The target is a DUF4142 domain-containing protein from Pseudomonas.

Target sequence: MSRHFTPRGAMLWLLLFFATPLLAAPKVDPQTFVEQAVAARVADIQAAQLALRQSQSADVKTFAQQVIDHHPRENADLQAFARSRTVEVPADEDLLAQAEAELRELAGDNFDALYADWQMRRYENSLALYTDAAEQGDEELQAFARAKLPVLKHHLQMARMLTRAHPLS

Starting minibinder: SEEEEERAAREAERAVEELRSRGLDEELERLREKVRGADSPLAILVQIYILAFRLGVDNDEFAAKVKSPA

A model of the two together, with the target as the first chain:
């Protein structure tokens, strides 16, 4: 009888499985989403500013300028969302340090090819993050992320066109 | 490559035609001044896509028309 009472560990596992409010819990956490989204946007703007300084190619500069021009609105929307959810935004110093580390990949010959590939991969990751949030976040996160999908798709398409013009080799 | 430049040139031409069909001739004329520094058909195409996006043209719909002959 006591052996079929199940060890405390086994009973806890069964209770965790059945006691978990799977119906109410979102699969994408708003705190993690905001942290990742803000960090990605900071890296994007830093890379775009570098591209304006280093590239001699009109298409690269045009793309980078568009990223910079959209940044204030994207940042304001993320800050407002974070505030409405009582989610903390990472400190500016940490965000800048992370961005500088990620920009080291742009050090090297053929800046335009490195930048195009780097930016394409980042927008692919951002589109995946926002798509997951739009499908598996809570109601407010779903609405926020879904509204941003068109601008992310646009940026990704532009970055892909840049990789056609400036291929890695 | 020369093949890629030719494809980009055809796409740019179709993109201009699509914006004209939407009545955006004046915006296209302002764009002509901006692209004077562009070195390639892809650079021009990037500018046209950016303009279309700012004007609220659906990105997937626009891309489909640009990549396919009418």
């Amino acid at each position: 009888m006591s052996r079929h009472f199940t060890p405390r560990g086994a009973m806890l596992w069964l209770l965790l499985f059945f006691a978990t409010p799977l119906l109410a819990a979102p699969k994408v956490d708003p705190q993690t989403f905001v942290e990742q989204a803000v960090a990605a946007r900071v890296a994007d703007i830093q890379a775009a500013q570098l591209a304006l300084r280093q590239s001699q190619s009109a298409d690269v500069k045009t793309f980078a300028q568009q990223v910079i021009d959209h940044h204030p609105r994207e940042n304001a929307d993320l800050q407002a969302f974070a505030r409405s959810r009582t989610v903390e935004v990472p400190a500016d110093e940490d965000l800048l340090a992370q961005a500088e580390a990620e920009l080291r990949e742009l050090a090297g010959d053929n800046f335009d090819a490195l930048y195009a590939d780097w930016q394409m991969r980042r927008y692919e990751n951002s589109l995946a993050l926002y798509t997951d949030a739009a499908e598996q976040g809570d109601e407010e996160l779903q609405a926020f992320a879904r509204a941003k999908l068109p601008v992310l798709k646009h940026h990704l398409q532009m970055a892909r066109m840049l990789t056609r013009a400036h291929p890695l080799s | 490559s020369e093949e890629e430049e030719e494809r980009a040139a055809r796409e740019a031409e179709r993109a201009v035609e699509e914006l004209r069909s939407r009545g955006l001739d004046e915006e296209l004329e302002r764009l002509r001044e901006k692209v004077r520094g562009a070195d390639s058909p892809l650079a021009i195409l990037v500018q046209i896509y950016i303009l279309a996006f700012r004007l609220g043209v659906d990105n997937d719909e626009f891309a489909a028309k640009v990549k396919s002959p009418a």

All structures and binding outcomes here come from computation, and none has been measured.

Q: The binder's Leu24 sits in a loop with no lasting target contact, while Asn59 on helix 4 rests against target His154 and hydrogen-bonds to Gln157. How would you describe the impact of p.Leu24Phe with p.Asn59Thr?

A: Strongly positive, by prediction, so this mutant becomes the incumbent. Thr59 packs against both target residues, while Phe24 still makes no steady contact. A compact, branched side chain may suit this surface, although the two substitutions share the credit.

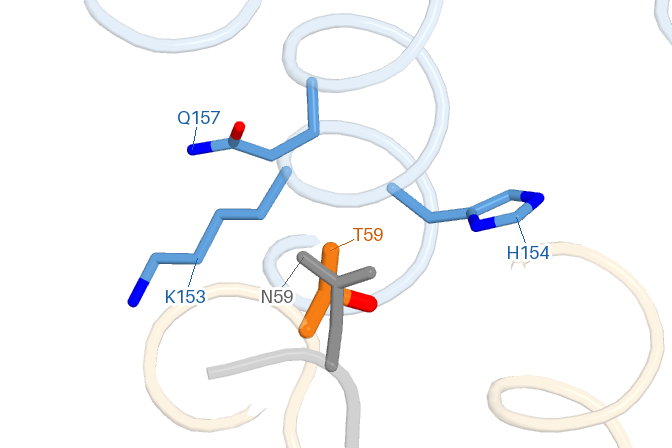
Binder p.Asn59Thr beside target Lys153, His154 and Gln157, with the old side chain gray, the new one orange and target residues blue. Each close-up shows one of several predicted models, with close polar atoms joined by dashes; the text goes by what most predictions agree on, which may be fewer bonds.

Q: Binder Glu11 on helix 1 forms a salt bridge with target Arg164, and Ala43 on helix 3 touches target Ala58 and Asp59. How would p.Glu11Tyr with p.Ala43Tyr change the interaction?

A: It is expected to weaken greatly, with no reliable complex emerging. Plausibly, a charge pair is lost while a ring crowds the space a methyl group filled.

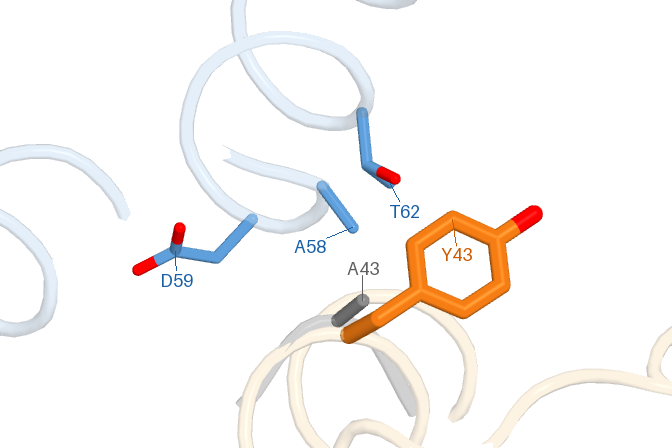
Binder p.Ala43Tyr, overlaid on the earlier pose, near target Ala58, Asp59 and Thr62.

Q: Binder Arg7 on helix 1 and Lys67 on helix 4 both bring positive charge near target Arg164, which Arg7 also touches. What happens with p.Arg7Tyr and p.Lys67Thr?

A: Predicted binding gets weaker. Tyr7 leans on Arg164 and Thr67 grazes it, but binder Glu4 stops packing there. Removing like charges sounds helpful, and the contacts do not clearly explain the loss.

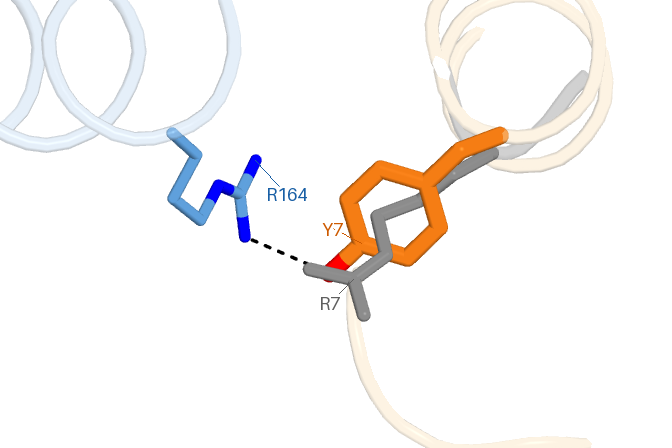
Binder p.Arg7Tyr beside target Arg164.

Q: On binder helix 3, Leu42 meets target Asp59 and Ala165, and Ile50 meets target Gln66. What do p.Leu42Lys and p.Ile50Tyr do to affinity?

A: They reduce it sharply in the prediction, which finds no convincing arrangement. Tyrosine may be too bulky at 50, and lysine may be unwelcome near target Arg164.

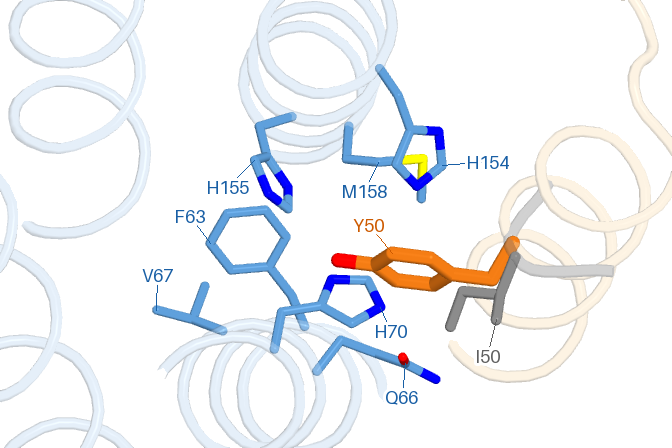
Binder p.Ile50Tyr among target Phe63, Gln66, Val67, His70, His154, His155 and Met158.

Q: Binder Gln47, also on helix 3, lies against target Thr62, and Ile50 against Gln66. Is p.Gln47His with p.Ile50Ala an improvement?

A: Yes, a predicted improvement, and both are carried forward. His47 keeps the Thr62 contact, Ala50 only brushes target Gln66 and His154, and binder Val46 gains contact with target Met158. Less bulk at 50 may let the helix settle, though histidine could also contribute.

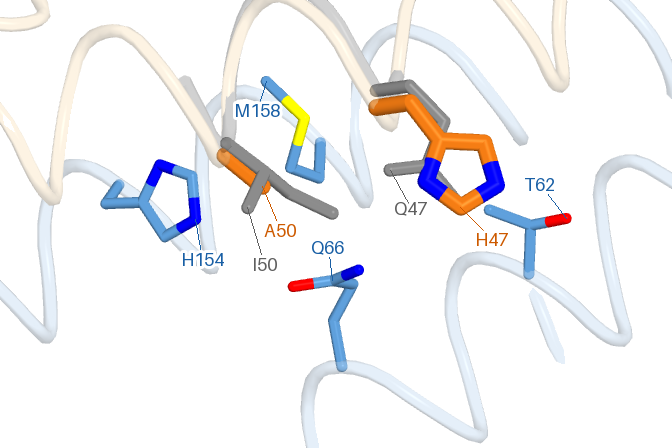
Binder p.Ile50Ala and p.Gln47His with target Thr62, Gln66, His154 and Met158.

Q: Phe53 on binder helix 3 nestles against target His70, Pro150, Val151 and His154, while binder Thr59 touches His154 and Gln157. What is the impact of p.Phe53Tyr with p.Thr59Tyr?

A: Very negative, most likely: the model cannot place the binder with confidence. An added hydroxyl and a whole new ring may overfill the space around His154.

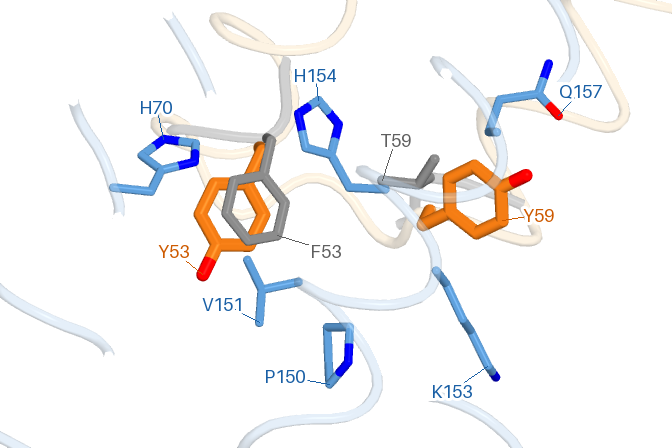
Binder p.Phe53Tyr and p.Thr59Tyr near target His70, Pro150, Val151, Lys153, His154 and Gln157.

Q: Binder Arg7 still lies against target Arg164, and Phe53 against the patch around target Val151. How would p.Arg7Met with p.Phe53Leu change the interaction?

A: It is predicted to weaken severely, leaving the docking uncertain. One substitution removes a charge and the other an aromatic ring, but this mutant cannot tell us which matters, or whether the pairing does.

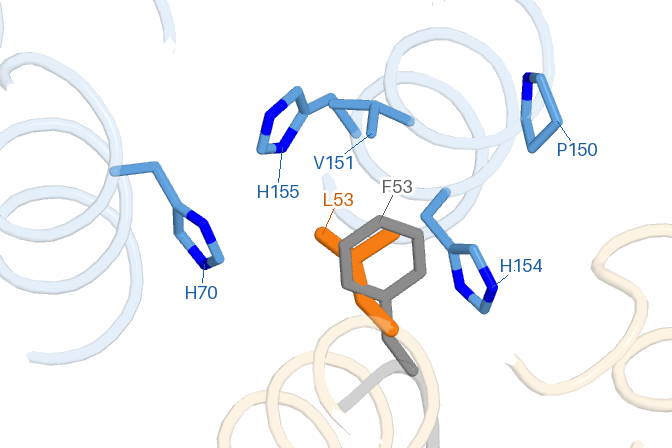
Binder p.Phe53Leu near target His70, Pro150, Val151, His154 and His155.

Q: Glu4 on binder helix 1 forms a salt bridge with target Arg164 and touches Ala165. Tyr49 on helix 3 covers target Gln157, Met158 and Met161. What happens with p.Glu4Leu and p.Tyr49Asp?

A: Computed binding gets much weaker, with no dependable pose. Besides the lost salt bridge, a short, charged aspartate is probably a poor cover for two greasy methionines.

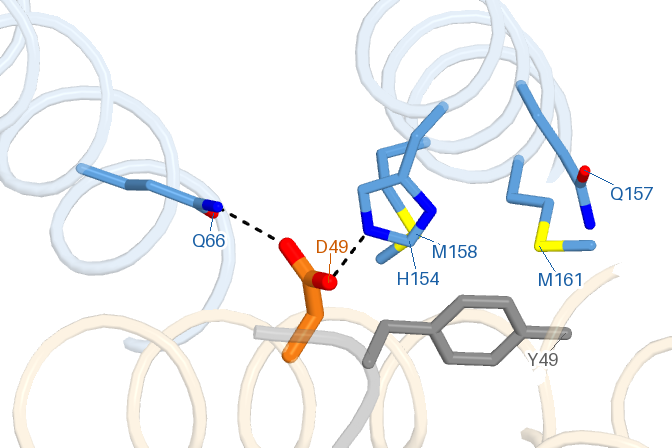
Binder p.Tyr49Asp near target Gln66, His154, Gln157, Met158 and Met161.

Q: Binder His47 touches target Thr62, and Tyr49 spans Gln157 and those methionines. What do p.His47Met and p.Tyr49His do to affinity?

A: They lower the predicted affinity. Met47 reaches target Ala58 as well as Thr62. His49 hydrogen-bonds to Gln157 and keeps Met161 but loses Met158. The binder shifts, breaking its Glu11 salt bridge to target Arg164. A smaller, more polar ring may cover this patch less well.

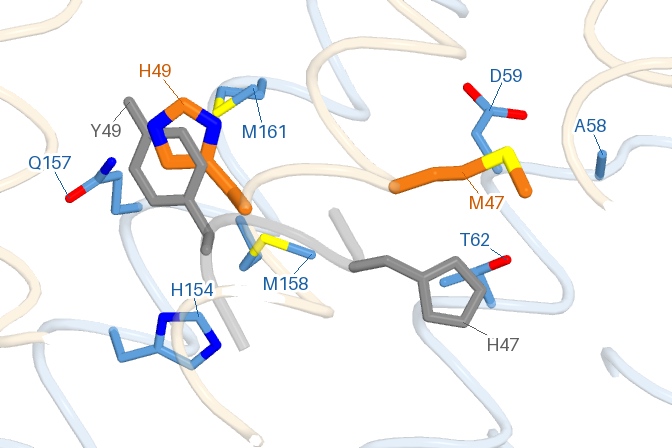
Binder p.Tyr49His and p.His47Met with target Ala58, Asp59, Thr62, His154, Gln157, Met158 and Met161.

Q: Binder Ala50 skims target Gln66 and His154, and Ala63 on helix 4 contacts target Gln157. Is p.Ala50Leu with p.Ala63Ser an improvement?

A: No, a large predicted regression, without a trustworthy complex. Renewed crowding at 50 would fit the earlier tyrosine and alanine results, although Ser63 may share the blame.

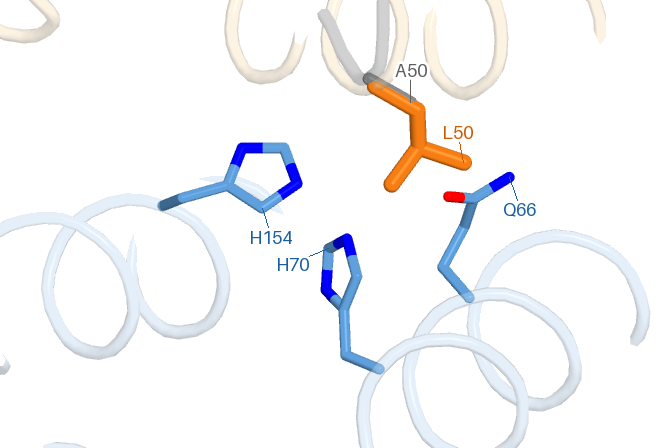
Binder p.Ala50Leu, overlaid on the earlier pose, near target Gln66, His70 and His154.

Q: Binder Thr59 sits against target His154 and Gln157, while Lys67 makes glancing contact with Gln157 and Arg164. What is the impact of p.Thr59Asn with p.Lys67Ser?

A: Heavily negative, according to the model. Asn59 hydrogen-bonds to His154 but no longer packs on Gln157, Ser67 has no steady contact, and the binder moves. Together with the first mutant, this suggests that branched packing at 59 matters more than a hydrogen bond, though shortening 67 may also cost.

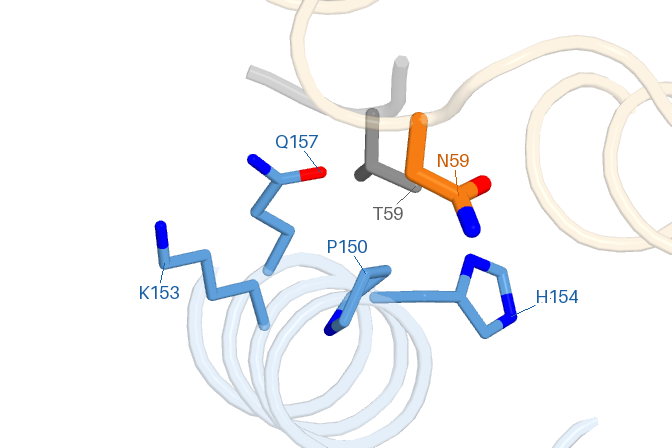
Binder p.Thr59Asn beside target Pro150, Lys153, His154 and Gln157.

Q: Binder Leu42 now contacts target Asp59, Met161 and Leu162, and Phe53 contacts target His70, Pro150, Val151 and His154. How would p.Leu42Ser with p.Phe53Leu change the interaction?

A: It is expected to strengthen, making this the incumbent. The binder repositions, and Ser42 hydrogen-bonds to target Arg164 while touching Met161 and Ala165. Leu53 meets target Gln66, Val151, His154 and His155. Binder Val46 gains target Asp59, Met161 and Leu162, while Glu4 loses its salt bridge. Leu53 fared badly alongside Met7, so its value seems to depend on context: perhaps shrinking both 42 and 53 lets helix 3 reseat.

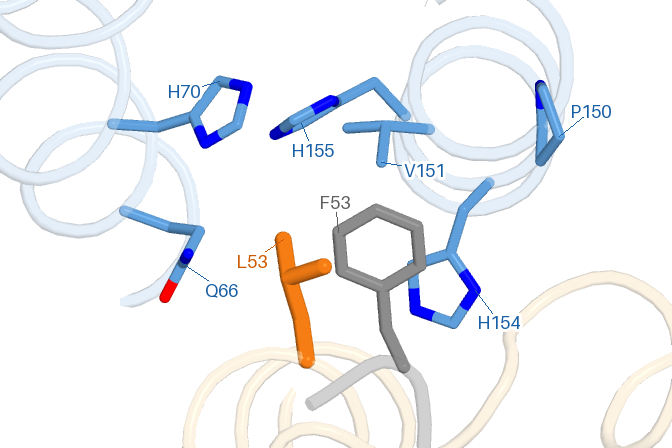
Binder p.Phe53Leu with target Gln66, His70, Pro150, Val151, His154 and His155.

Q: Lys34 on binder helix 2 grazes target Thr62. Binder Thr59 now hydrogen-bonds to the backbone of target Pro150 and touches His154. What happens with p.Lys34Met and p.Thr59Val?

A: Nothing really; predicted binding is roughly unchanged, so the incumbent stays. Met34 remains peripheral, and Val59 trades the hydrogen bond for packing against Pro150 and Val151, keeping His154. Valine is shaped like threonine, suggesting that shape counts for more than the hydroxyl.

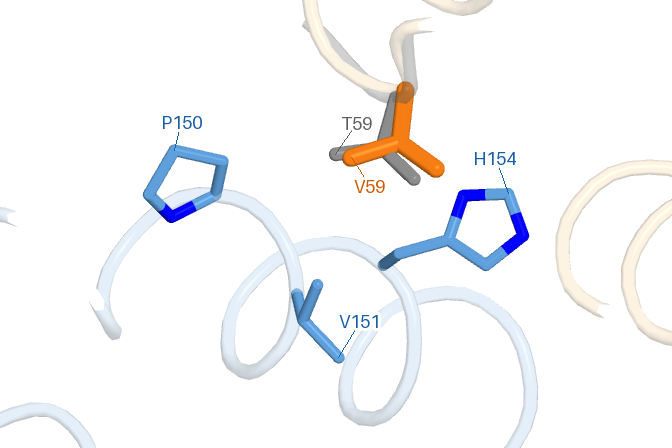
Binder p.Thr59Val beside target Pro150, Val151 and His154.

Q: Val46 on binder helix 3 fits against target Asp59, Met161 and Leu162, and binder Lys67 hydrogen-bonds to target Gln157. What do p.Val46Ala and p.Lys67Tyr do to affinity?

A: They cut the modelled affinity steeply, and no clear binding mode remains. Alanine probably leaves a hydrophobic gap, while tyrosine may disrupt the hydrogen bond.

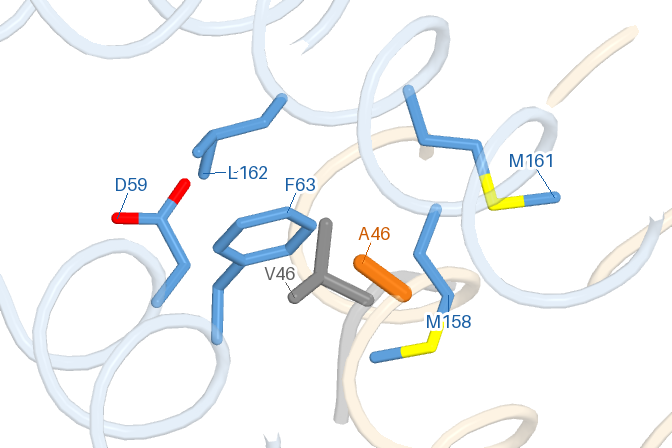
Binder p.Val46Ala, overlaid on the earlier pose, near target Asp59, Phe63, Met158, Met161 and Leu162.

Q: Binder Ala43 abuts target Asp59, and Asp60 on binder helix 4 touches target Pro150. Is p.Ala43Tyr with p.Asp60Glu an improvement?

A: No, a major computed regression, with the binder's placement unresolved. Tyr43 has again accompanied a steep loss, pointing to limited room there, though it is never tested alone.

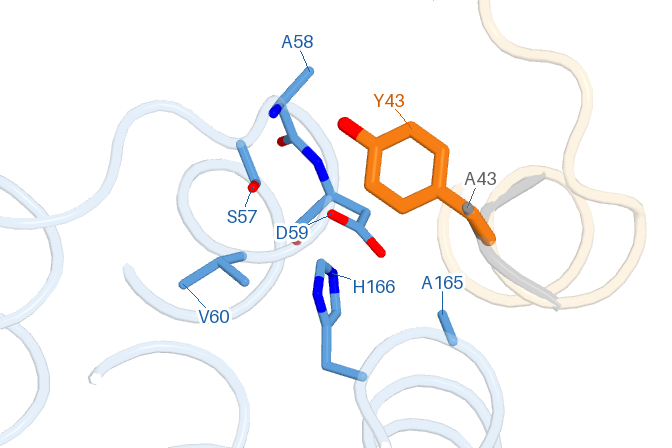
Binder p.Ala43Tyr, overlaid on the earlier pose, near target Ser57, Ala58, Asp59, Val60, Ala165 and His166.

Q: Binder Ala43 still faces target Asp59, and Leu53 lies among target Gln66, Val151, His154 and His155. What is the impact of p.Ala43Glu with p.Leu53Met?

A: Sharply negative, most likely, as no credible complex is predicted. Glutamate would bring both bulk and a like charge up against Asp59. Methionine's part is unclear.

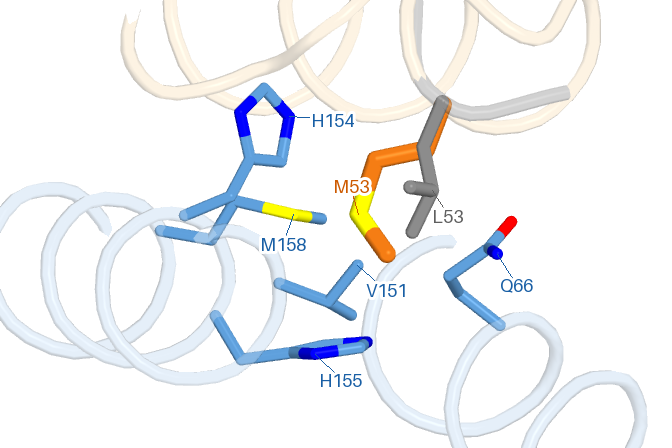
Binder p.Leu53Met, overlaid on the earlier pose, near target Gln66, Val151, His154, His155 and Met158.

Q: Binder Tyr49 covers target His154, Gln157, Met158 and Met161, with a backbone hydrogen bond to His154. Binder Lys67 hydrogen-bonds to Gln157. How would p.Tyr49Phe with p.Lys67Glu change the interaction?

A: The prediction hardly moves, and neither is kept. Both new residues preserve those contacts, although binder Phe62 slips off His154. The ring at 49 seems to matter more than its hydroxyl, and a long polar residue of either charge can apparently serve at 67.

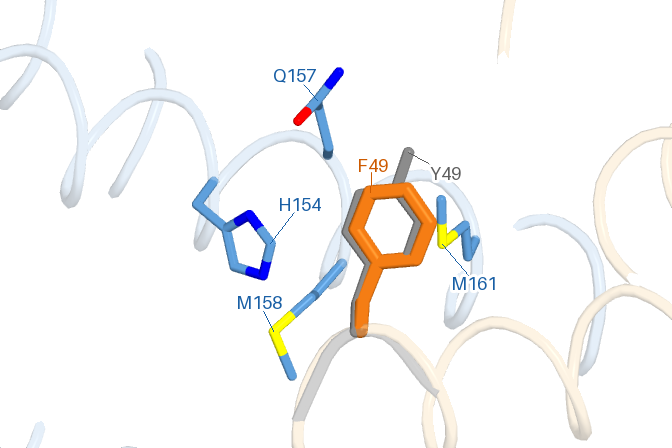
Binder p.Tyr49Phe with target His154, Gln157, Met158 and Met161.

Q: Ser40, in a binder loop, brushes target Ala165, and Leu45 on helix 3 rests on target Met161. What happens with p.Ser40Ala and p.Leu45Gly?

A: Predicted binding weakens. Ala40 makes no steady contact, Gly45 scarcely reaches Met161, and binder Lys67 loses its hydrogen bond. Glycine probably uncovers the methionine and may loosen the helix.

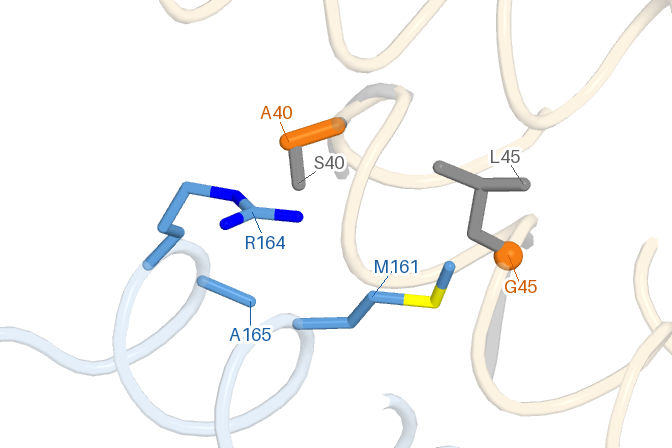
Binder p.Leu45Gly and p.Ser40Ala near target Met161, Arg164 and Ala165.

The best design overall carries p.Leu24Phe, p.Leu42Ser, p.Gln47His, p.Ile50Ala, p.Phe53Leu and p.Asn59Thr. It has a confidently modelled interface and is predicted to bind far better than the start.

Final minibinder: SEEEEERAAREAERAVEELRSRGFDEELERLREKVRGADSPSAILVHIYALALRLGVDTDEFAAKVKSPA

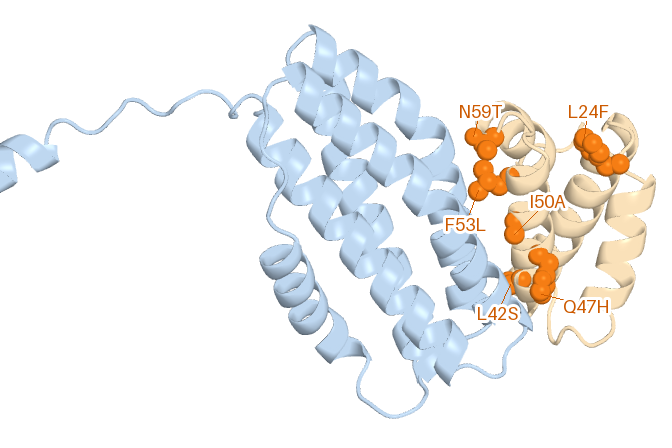
The whole final complex, with the target pale blue, the binder pale orange and side chains that differ from the start as orange spheres.

What does this target want? The predictions favor a binder whose helix 3 covers target Met158, Met161 and Leu162 with hydrophobic Leu45 and Val46 and a tyrosine or phenylalanine at 49. They favor small residues at 43 and 50, histidine at 47 against target Thr62, and Ser42 by target Arg164 combined with Leu53 by target Val151. On helix 4, they favor threonine or valine at 59 against target His154, and a long polar residue at 67 reaching target Gln157.

Since substitutions came in pairs, these preferences are inferences. The predictions argue against bulk at binder positions 43, 50 and 59, negative charge facing target Asp59, and trimming the side chains at 45, 46 and 49 that cover the target's methionines.